# Nanobody variants against the S1 motif domain of Staphylococcus aureus bS1

The surface covered by this nanobody (VHH) was a set of strands with exposed aromatic and aliphatic side chains, bordered by a loop and several charged residues. It belonged to an S1 motif domain of small ribosomal subunit protein bS1 from Staphylococcus aureus. All structures and binding outcomes here were computed, and none was measured.

Target sequence: GDKVTGEVQQVEDKQVVVHINGGKFNGIIPISQLSTHHIDSPSEVVKEGDEVEAYVTKVEFDEENETGAYILSRR

Starting nanobody: QLQLVESGGGLVQAGGSMRLSCAASGSVEDYLMGWHRQAPGKQRELVAAILDDYTSYDDSVKGRFTISRDNTKNTVYLQMNSLKVEDTAVYYCARSNGLKAAKVYWGQGTQVTVSS

This is the structural model for those sequences.
């Protein structure tokens, strides 16, 4: 996938929400895609306001929040 | 208000092919577009999605189905090859508008029936 840059907007229990520079859609980095090492919480490796670089792996509809997202990986 | 109209469904024998179309009353460019399906007694599931040049597919259809779009015709397609009886469902087109307060717009659906 392509590389994108963005800013961490929200650190959740199992994922990180990223505002992608220039994007209409946010990115989501699942906890399993944040680090090559096991972590128990995304807050171990990122915080709100951090700039991040990640790769797009897929796109997804989020029916619960009535939106969509790029699904991202830092691995 | 955006309207999405699916067409191209019908009856097809297993192993056959079919192409679905989704005509939008507005732009499909720069939006997340997708195909979902719902078989009787089952929950609606994502089949394929496209945003920019990225596509995603449910594992059950990878290698058999292809999503594409024509931005000048405001149309999204689903090419379905090597159809199986388990692909029988109503297929729905969807558009997500993006961040916050955006709704997902749904079409009325088109029936695809795969006979053995």
């Amino acid at each position: 996938g392509d590389k994108v840059t963005g800013e961490v907007q929200q650190v959740e229990d199992k994922q990180v929400v990223v505002h992608i520079n220039g994007g209409k859609f946010n990115g989501i980095i699942p906890i399993s895609q944040l680090s090559t090492h096991h972590i128990d919480s995304p807050s171990e490796v990122v915080k709100e306001g951090d700039e991040v670089e990640a790769y797009v792996t897929k796109v997804e509809f989020d029916e619960e929040n009535e939106t969509g997202a790029y699904i991202l990986s830092r691995r | 208000q955006l309207q999405l109209v699916e067409s191209g469904g019908g009856l097809v024998q297993a192993g056959g092919s079919m192409r679905l179309s989704c005509a939008a009353s507005g732009s499909v460019e720069d939006y997340l577009m997708g195909w979902h399906r719902q078989a009787p007694g089952k929950q609606r599931e994502l089949v394929a999605a496209i945003l920019d040049d990225y596509t995603s597919y449910d594992d059950s259809v990878k290698g058999r189905f292809t999503i594409s779009r024509d931005n000048t015709k405001n149309t999204v397609y689903l090419q379905m090859n090597s159809l199986k009886v388990e692909d029988t469902a109503v297929y729905y087109c969807a558009r997500s508008n993006g961040l916050k307060a955006a709704k997902v717009y749904w079409g009325q659906g088109t029936q695809v029936t795969v006979s053995s």

Numbering runs sequentially along each chain, not by an antibody scheme, and residues are the binder's unless marked as the target's. Each candidate was made from, and compared with, the parent sequence, meaning the best design up to that point.

## 1. Leu32Glu

Leu32 in CDR1 lay against target Phe25, Val59 and Phe61. Under Leu32Glu, predicted affinity for the target went down sharply. No reliable complex emerged, probably because burying a carboxylate among hydrophobic side chains is costly.

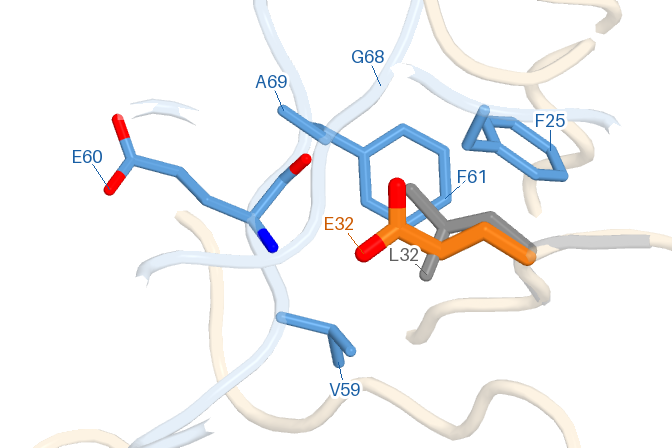
Leu32Glu overlaid on the parent complex, with the old side chain gray, the new one orange and target residues, including Phe25, Val59 and Phe61, blue. Here and below, any dashes link polar atoms that lie close in one sampled model; the discussion ignores those that don't recur across predictions.

## 2. Ser56Asp + Ser96Ala

Ser56 in CDR2 touched target Val59 and hydrogen-bonded to its backbone, while Ser96 in CDR3 met target Phe61. It seemed that the pair left predicted affinity higher, and this candidate became the parent sequence.

Asp56 traded its predecessor's contacts for target Lys58, Ala96 reached target Phe25, Phe61 and Thr67, and Asp52 settled against target Tyr70. Removing a hydroxyl beside aromatic rings may have helped, though the two substitutions were not separated here.

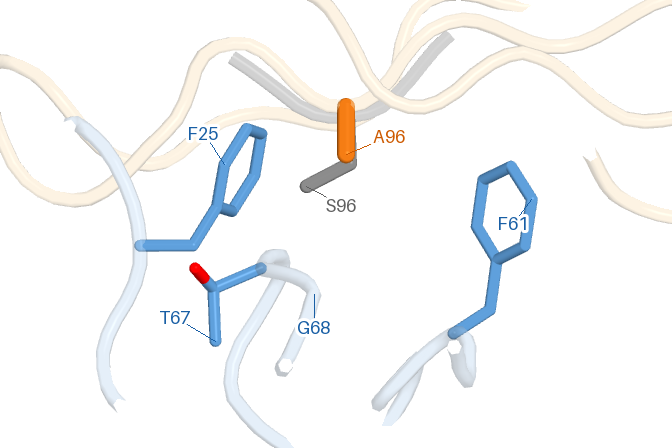
Ser96Ala beside target Phe25, Phe61 and Thr67.

## 3. Leu99Met

Leu99 in CDR3 rested on target loop residues Lys24, Phe25 and Asn26, sharing a backbone hydrogen bond with that lysine. After Leu99Met, modelled affinity held, and the parent sequence was kept. Methionine made the same contacts, as might be expected of a similarly sized nonpolar residue, and Tyr31 picked up target Lys24.

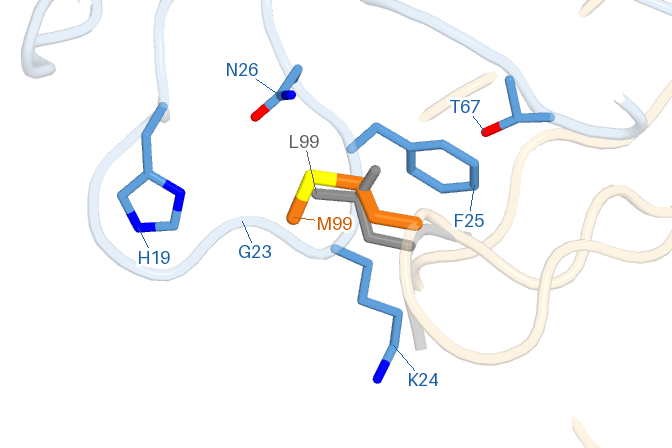
Leu99Met beside target Lys24, Phe25 and Asn26.

## 4. Met33Leu + Tyr54Val + Leu99Arg

Met33 in CDR1 grazed target Phe61, and Leu99 lay on the target loop. Tyr54 in CDR2 touched target Asp2, Val56 and Tyr70, hydrogen-bonding to the aspartate. Under these substitutions, predicted affinity went up, and all three were carried forward.

Leu33 stayed marginal, Val54 sat on target Val56, Lys58 and Val59, and Tyr31 met target Lys24, while Asp52 lost its packing against target Tyr70. Arg99 kept the backbone bond and added hydrogen bonds to target His19 and the backbone of target Gly23 and Lys24. A guanidinium group suits exposed loop carbonyls, but the gain could not be assigned to one substitution.

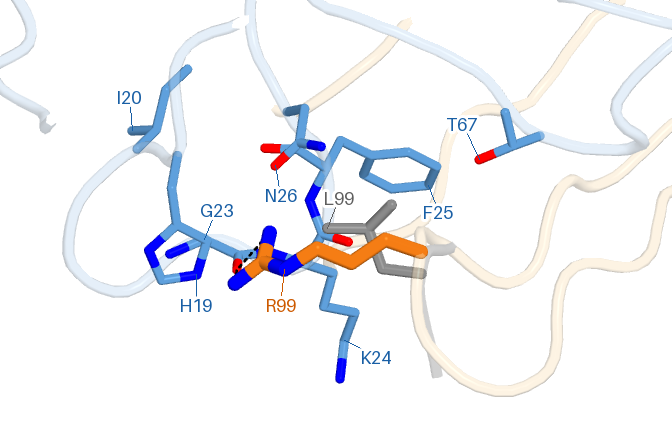
Leu99Arg beside target His19, Gly23 and Lys24.

## 5. Leu51Trp + Asp52Ile

In CDR2, Leu51 contacted target Phe25, Val59 and Tyr70, and Asp52 hydrogen-bonded to that tyrosine. As a result of the pair, computed affinity decreased greatly. The binder could not be placed with confidence, perhaps because tryptophan overfilled the site and isoleucine's side chain could not hydrogen-bond.

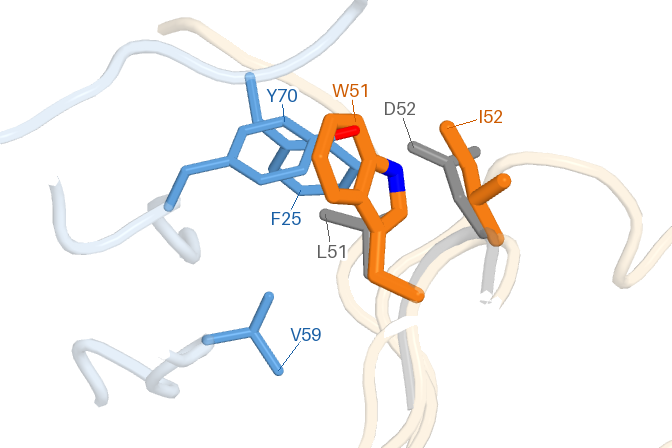
Leu51Trp + Asp52Ile overlaid on the parent complex near target Phe25, Val59 and Tyr70.

## 6. Asp56Ser + Arg99Gln + Lys103Phe

Asp56 touched target Lys58, Arg99 bonded to the target loop, and Lys103 in CDR3 paired backbones with target Glu66. Under this combination, predicted affinity went down steeply, with no dependable binding geometry. Losing the arginine's hydrogen bonds was one plausible cause.

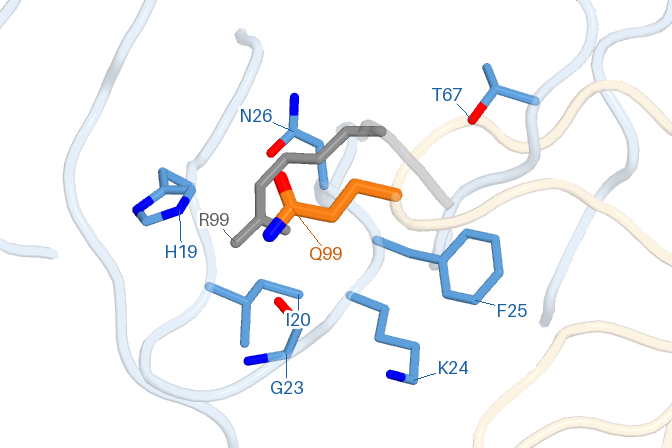
Arg99Gln overlaid on the parent complex near target His19, Gly23 and Lys24.

## 7. Leu32Tyr + Ile50Phe + Ala94Leu

Leu32 and CDR3's Ala94 both lay against target Phe61, while Ile50 in CDR2 only brushed target Val59. The three substitutions appeared to leave modelled affinity far lower. No convincing complex formed, and since every replacement was larger, crowding was a likely reason.

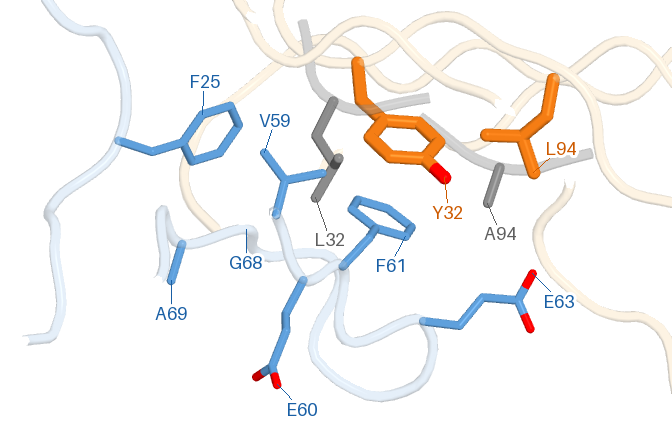
Leu32Tyr + Ala94Leu near target Phe25, Val59 and Phe61.

## 8. Ala94Val + Ala96Tyr + Val104Leu

All three CDR3 residues touched target Phe61; Ala96 also met target Phe25 and Thr67, and Val104 met target Glu66. As a result of these substitutions, expected affinity decreased greatly. The binder's placement became uncertain, suggesting little spare room around that ring even for hydrophobic groups.

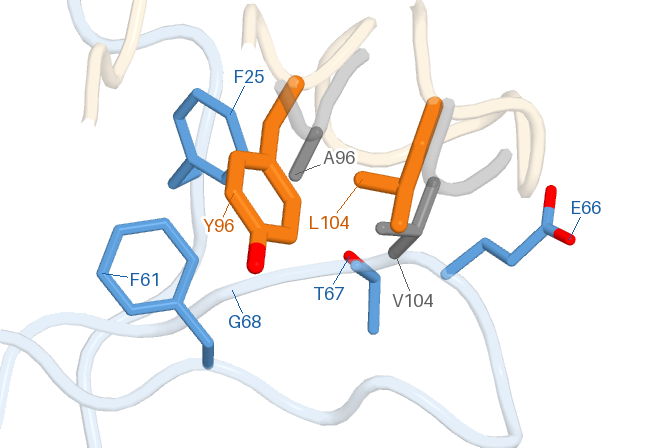
Ala96Tyr + Val104Leu near target Phe25, Phe61 and Glu66.

## 9. Asp56Ser

Asp56 lay against target Lys58. Under Asp56Ser alone, predicted affinity went up, giving a new parent sequence. Ser56 again touched target Val59 and bonded to its backbone. The backbones of Gly98 and Val104 gained hydrogen bonds to target Thr67 and Glu66 respectively, while Asp30 left target Lys24.

A hydroxyl bonded to the strand was apparently worth more than an acid near a lysine. By inference, Ser96Ala had driven the gain in candidate 2, and the loss in candidate 6 had come from one or both of its other substitutions.

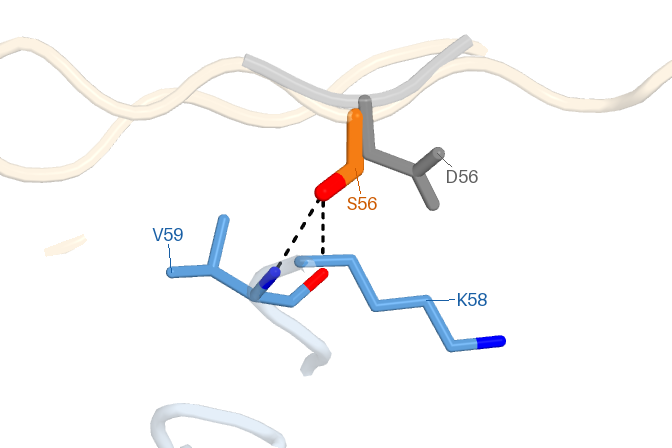
Asp56Ser beside target Lys58 and Val59.

## 10. Leu33Met + Gly98Leu + Val104Thr

Leu33 skimmed target Phe61, Gly98 in CDR3 bonded to target Thr67, and Val104 contacted target Phe61 and Glu66. It seemed that the set left predicted affinity much lower, without a trustworthy interface. Leucine may have hindered a turn that glycine allowed, and threonine may have put a hydroxyl against the target's ring.

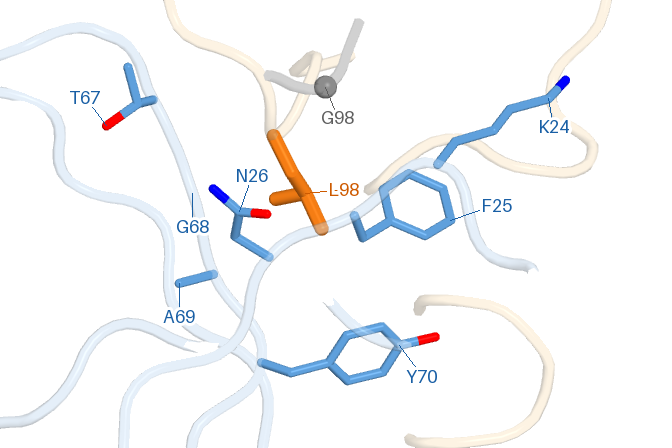
Gly98Leu near target Phe25, Asn26 and Thr67.

## 11. Leu32Phe + Gly34Pro

Leu32 sat among target Phe25, Val59, Phe61 and Gly68, and Gly34 in CDR1 just reached target Phe61. As a result of the pair, computed affinity decreased sharply.

Phe32 kept those contacts and added target Glu60, but Pro34 made no lasting contact. Leu46 and Ala49 came away from target Phe61, and Tyr31 from target Lys24. The larger ring or the rigid proline probably disturbed the surrounding fit.

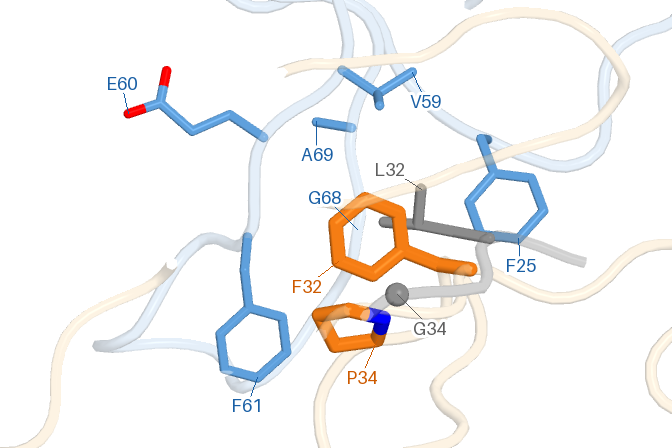
Leu32Phe + Gly34Pro near target Phe25, Val59 and Phe61.

## 12. Gly98Leu + Lys100Tyr + Val104Thr

Gly98 and Val104 bonded through their backbones to target Thr67 and Glu66, whereas Lys100 in CDR3 had no consistent partner. Under these substitutions, predicted affinity went far down, and no clear binding mode remained. The two substitutions shared with candidate 10 were the likeliest causes, though neither was tested alone.

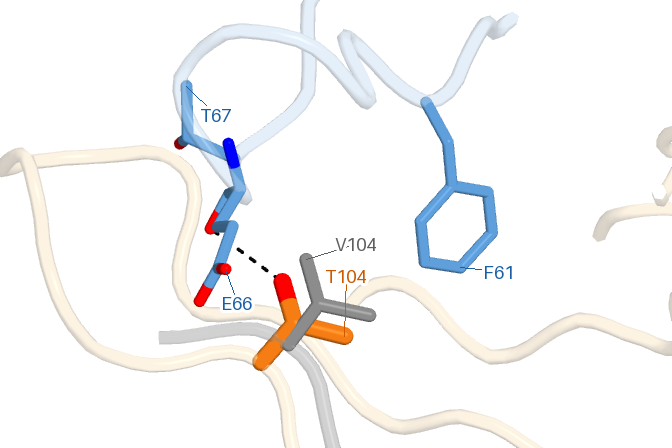
Val104Thr near target Phe61, Glu66 and Thr67.

## 13. Ser56Leu + Arg95Ile + Ala96Asp

Ser56 bonded to target Val59, Arg95 in CDR3 grazed target Phe61, and Ala96 nestled by target Phe25, Phe61 and Thr67. The combination appeared to leave modelled affinity far lower. No credible complex was found, plausibly because the serine's bond was removed and a charge was introduced beside two aromatic rings.

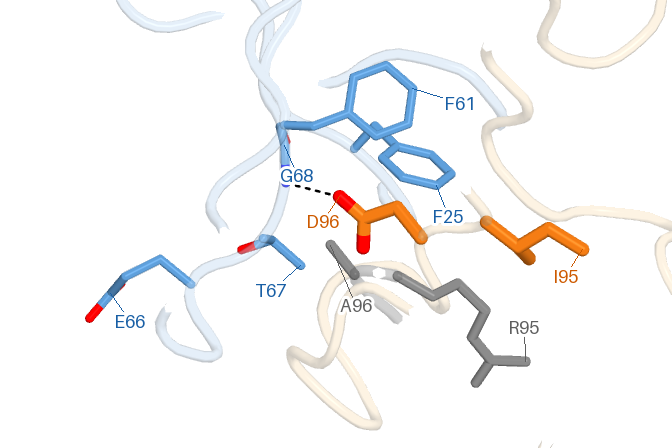
Arg95Ile + Ala96Asp near target Phe25, Phe61 and Thr67.

## 14. Gly98Leu + Arg99Met + Lys100Tyr

Gly98 bonded to target Thr67, and Arg99 to target His19 and the target backbone from Gly23 to Phe25; Lys100 made no regular contact. As a result of the substitutions, predicted affinity decreased greatly, leaving the interface unresolved. Methionine could not replace arginine's side-chain bonds, but it had been tolerated in candidate 3, so suspicion also fell on the recurring Gly98Leu.

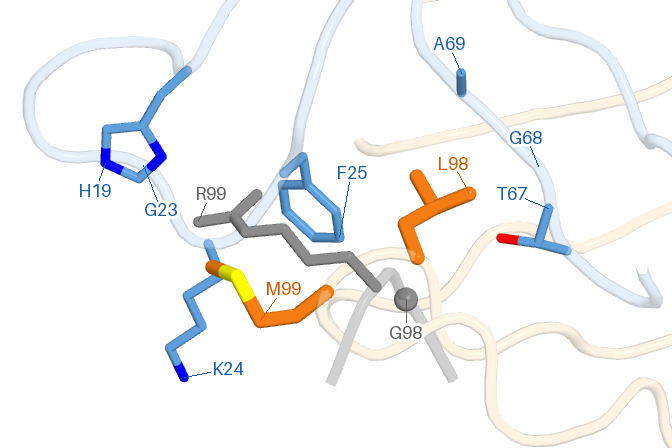
Gly98Leu + Arg99Met near target His19, Lys24 and Thr67.

## 15. Tyr31Ala + Arg99Lys + Lys103Val

Tyr31 in CDR1 and Arg99 both leaned on target Lys24, and Lys103 paired backbones with target Glu66. Under this set, computed affinity went down.

Ala31 lost the contact, Val103 kept the backbone bond, and Gly98 lost its bond to target Thr67. Lys99 bonded to target His19 and Asn26, but its side chain no longer held the loop backbone, hinting that positive charge alone did not replace arginine.

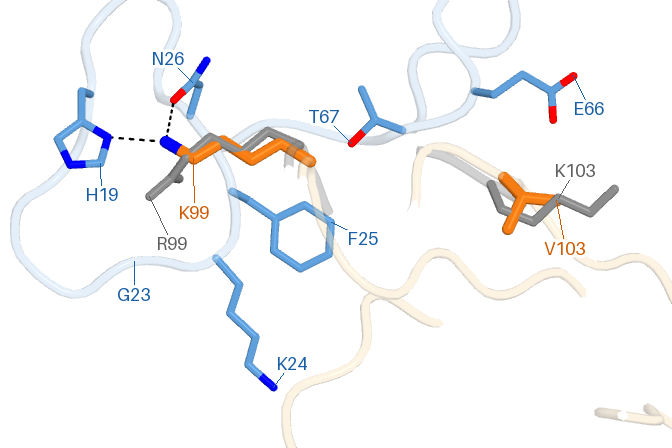
Arg99Lys + Lys103Val near target His19, Asn26 and Glu66.

## 16. Leu32Lys

Leu32 occupied the patch formed by target Phe25, Val59, Phe61 and Gly68. It seemed that Leu32Lys left predicted affinity much lower, with no reliable docking. Together with candidate 1, this suggested that the patch rejected either charge.

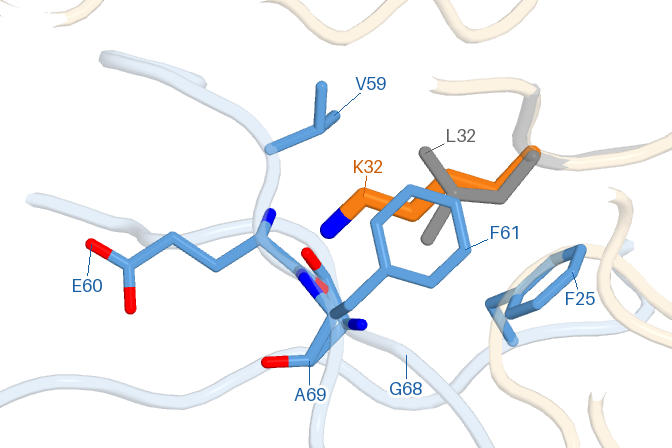
Leu32Lys overlaid on the parent complex near target Phe25, Val59 and Phe61.

## 17. Asn97Lys + Lys103His

Asn97 in CDR3 lightly touched target Lys24 and Phe25, and Lys103 bonded to the backbone of target Glu66. As a result of the pair, modelled affinity decreased sharply.

His103 added a bond to target Glu66 and the Lys97 backbone bonded to target Thr67, while Tyr31 lost target Lys24 and Ala96 lost target Phe25. CDR3 may have shifted, but these contacts did not explain so large a drop.

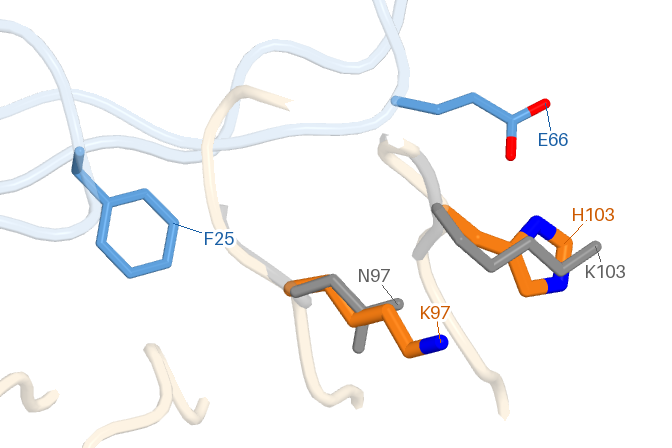
Asn97Lys + Lys103His near target Phe25 and Glu66.

## 18. Gly98Glu + Arg99Tyr + Val104Ala

Gly98 bonded to target Thr67, Arg99 held the target loop, and Val104 touched target Phe61 and Glu66. Under these substitutions, predicted affinity went down steeply.

Ala104 kept its contacts, Glu98 and Asp30 met target Lys24, and framework His36 engaged target Glu63. However, Tyr99 found no stable partner, Ala49 left target Phe61, and Ala96 left target Phe25 and Thr67. The new peripheral contacts apparently could not repay the lost loop bonds and central packing.

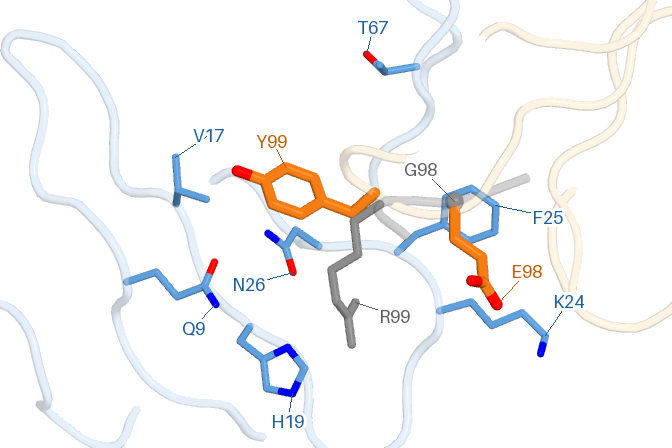
Gly98Glu + Arg99Tyr near target His19, Lys24 and Thr67.

## The best design and what the target wants

Candidate 9 was the best overall, with predicted binding far better than the start. It carried Met33Leu + Tyr54Val + Ser96Ala + Leu99Arg.

Final sequence: QLQLVESGGGLVQAGGSMRLSCAASGSVEDYLLGWHRQAPGKQRELVAAILDDVTSYDDSVKGRFTISRDNTKNTVYLQMNSLKVEDTAVYYCARANGRKAAKVYWGQGTQVTVSS

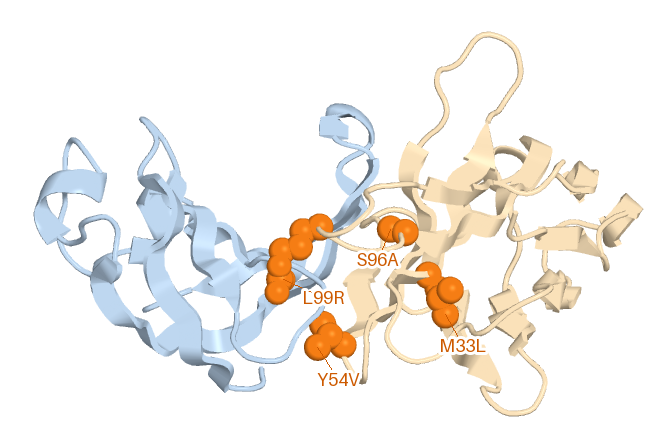
The whole final complex, with the target pale blue, the binder pale orange and side chains that differ from the start as orange spheres.

The predictions favored a close, nonpolar fit over target Phe25, Val59 and Phe61, made by leucines at binder positions 32 and 51, alanines at 94 and 96, and valine at 104. His36, Leu46 and Ala49 completed the enclosure of target Phe61.

Around that core, they favored Ser56 bonding to the backbone of target Val59, Asp52 bonding to target Tyr70, and Arg99 spanning target His19 and the loop backbone. The best design also placed Val54 on the target strand and kept Gly98 beside target Thr67, although most of these preferences rested on combined substitutions.

The predictions argued most directly against a charge at position 32. Less directly, they argued against charge or bulk at 96, larger side chains elsewhere in the core, replacing Gly98, and gaining peripheral hydrogen bonds at the expense of central packing.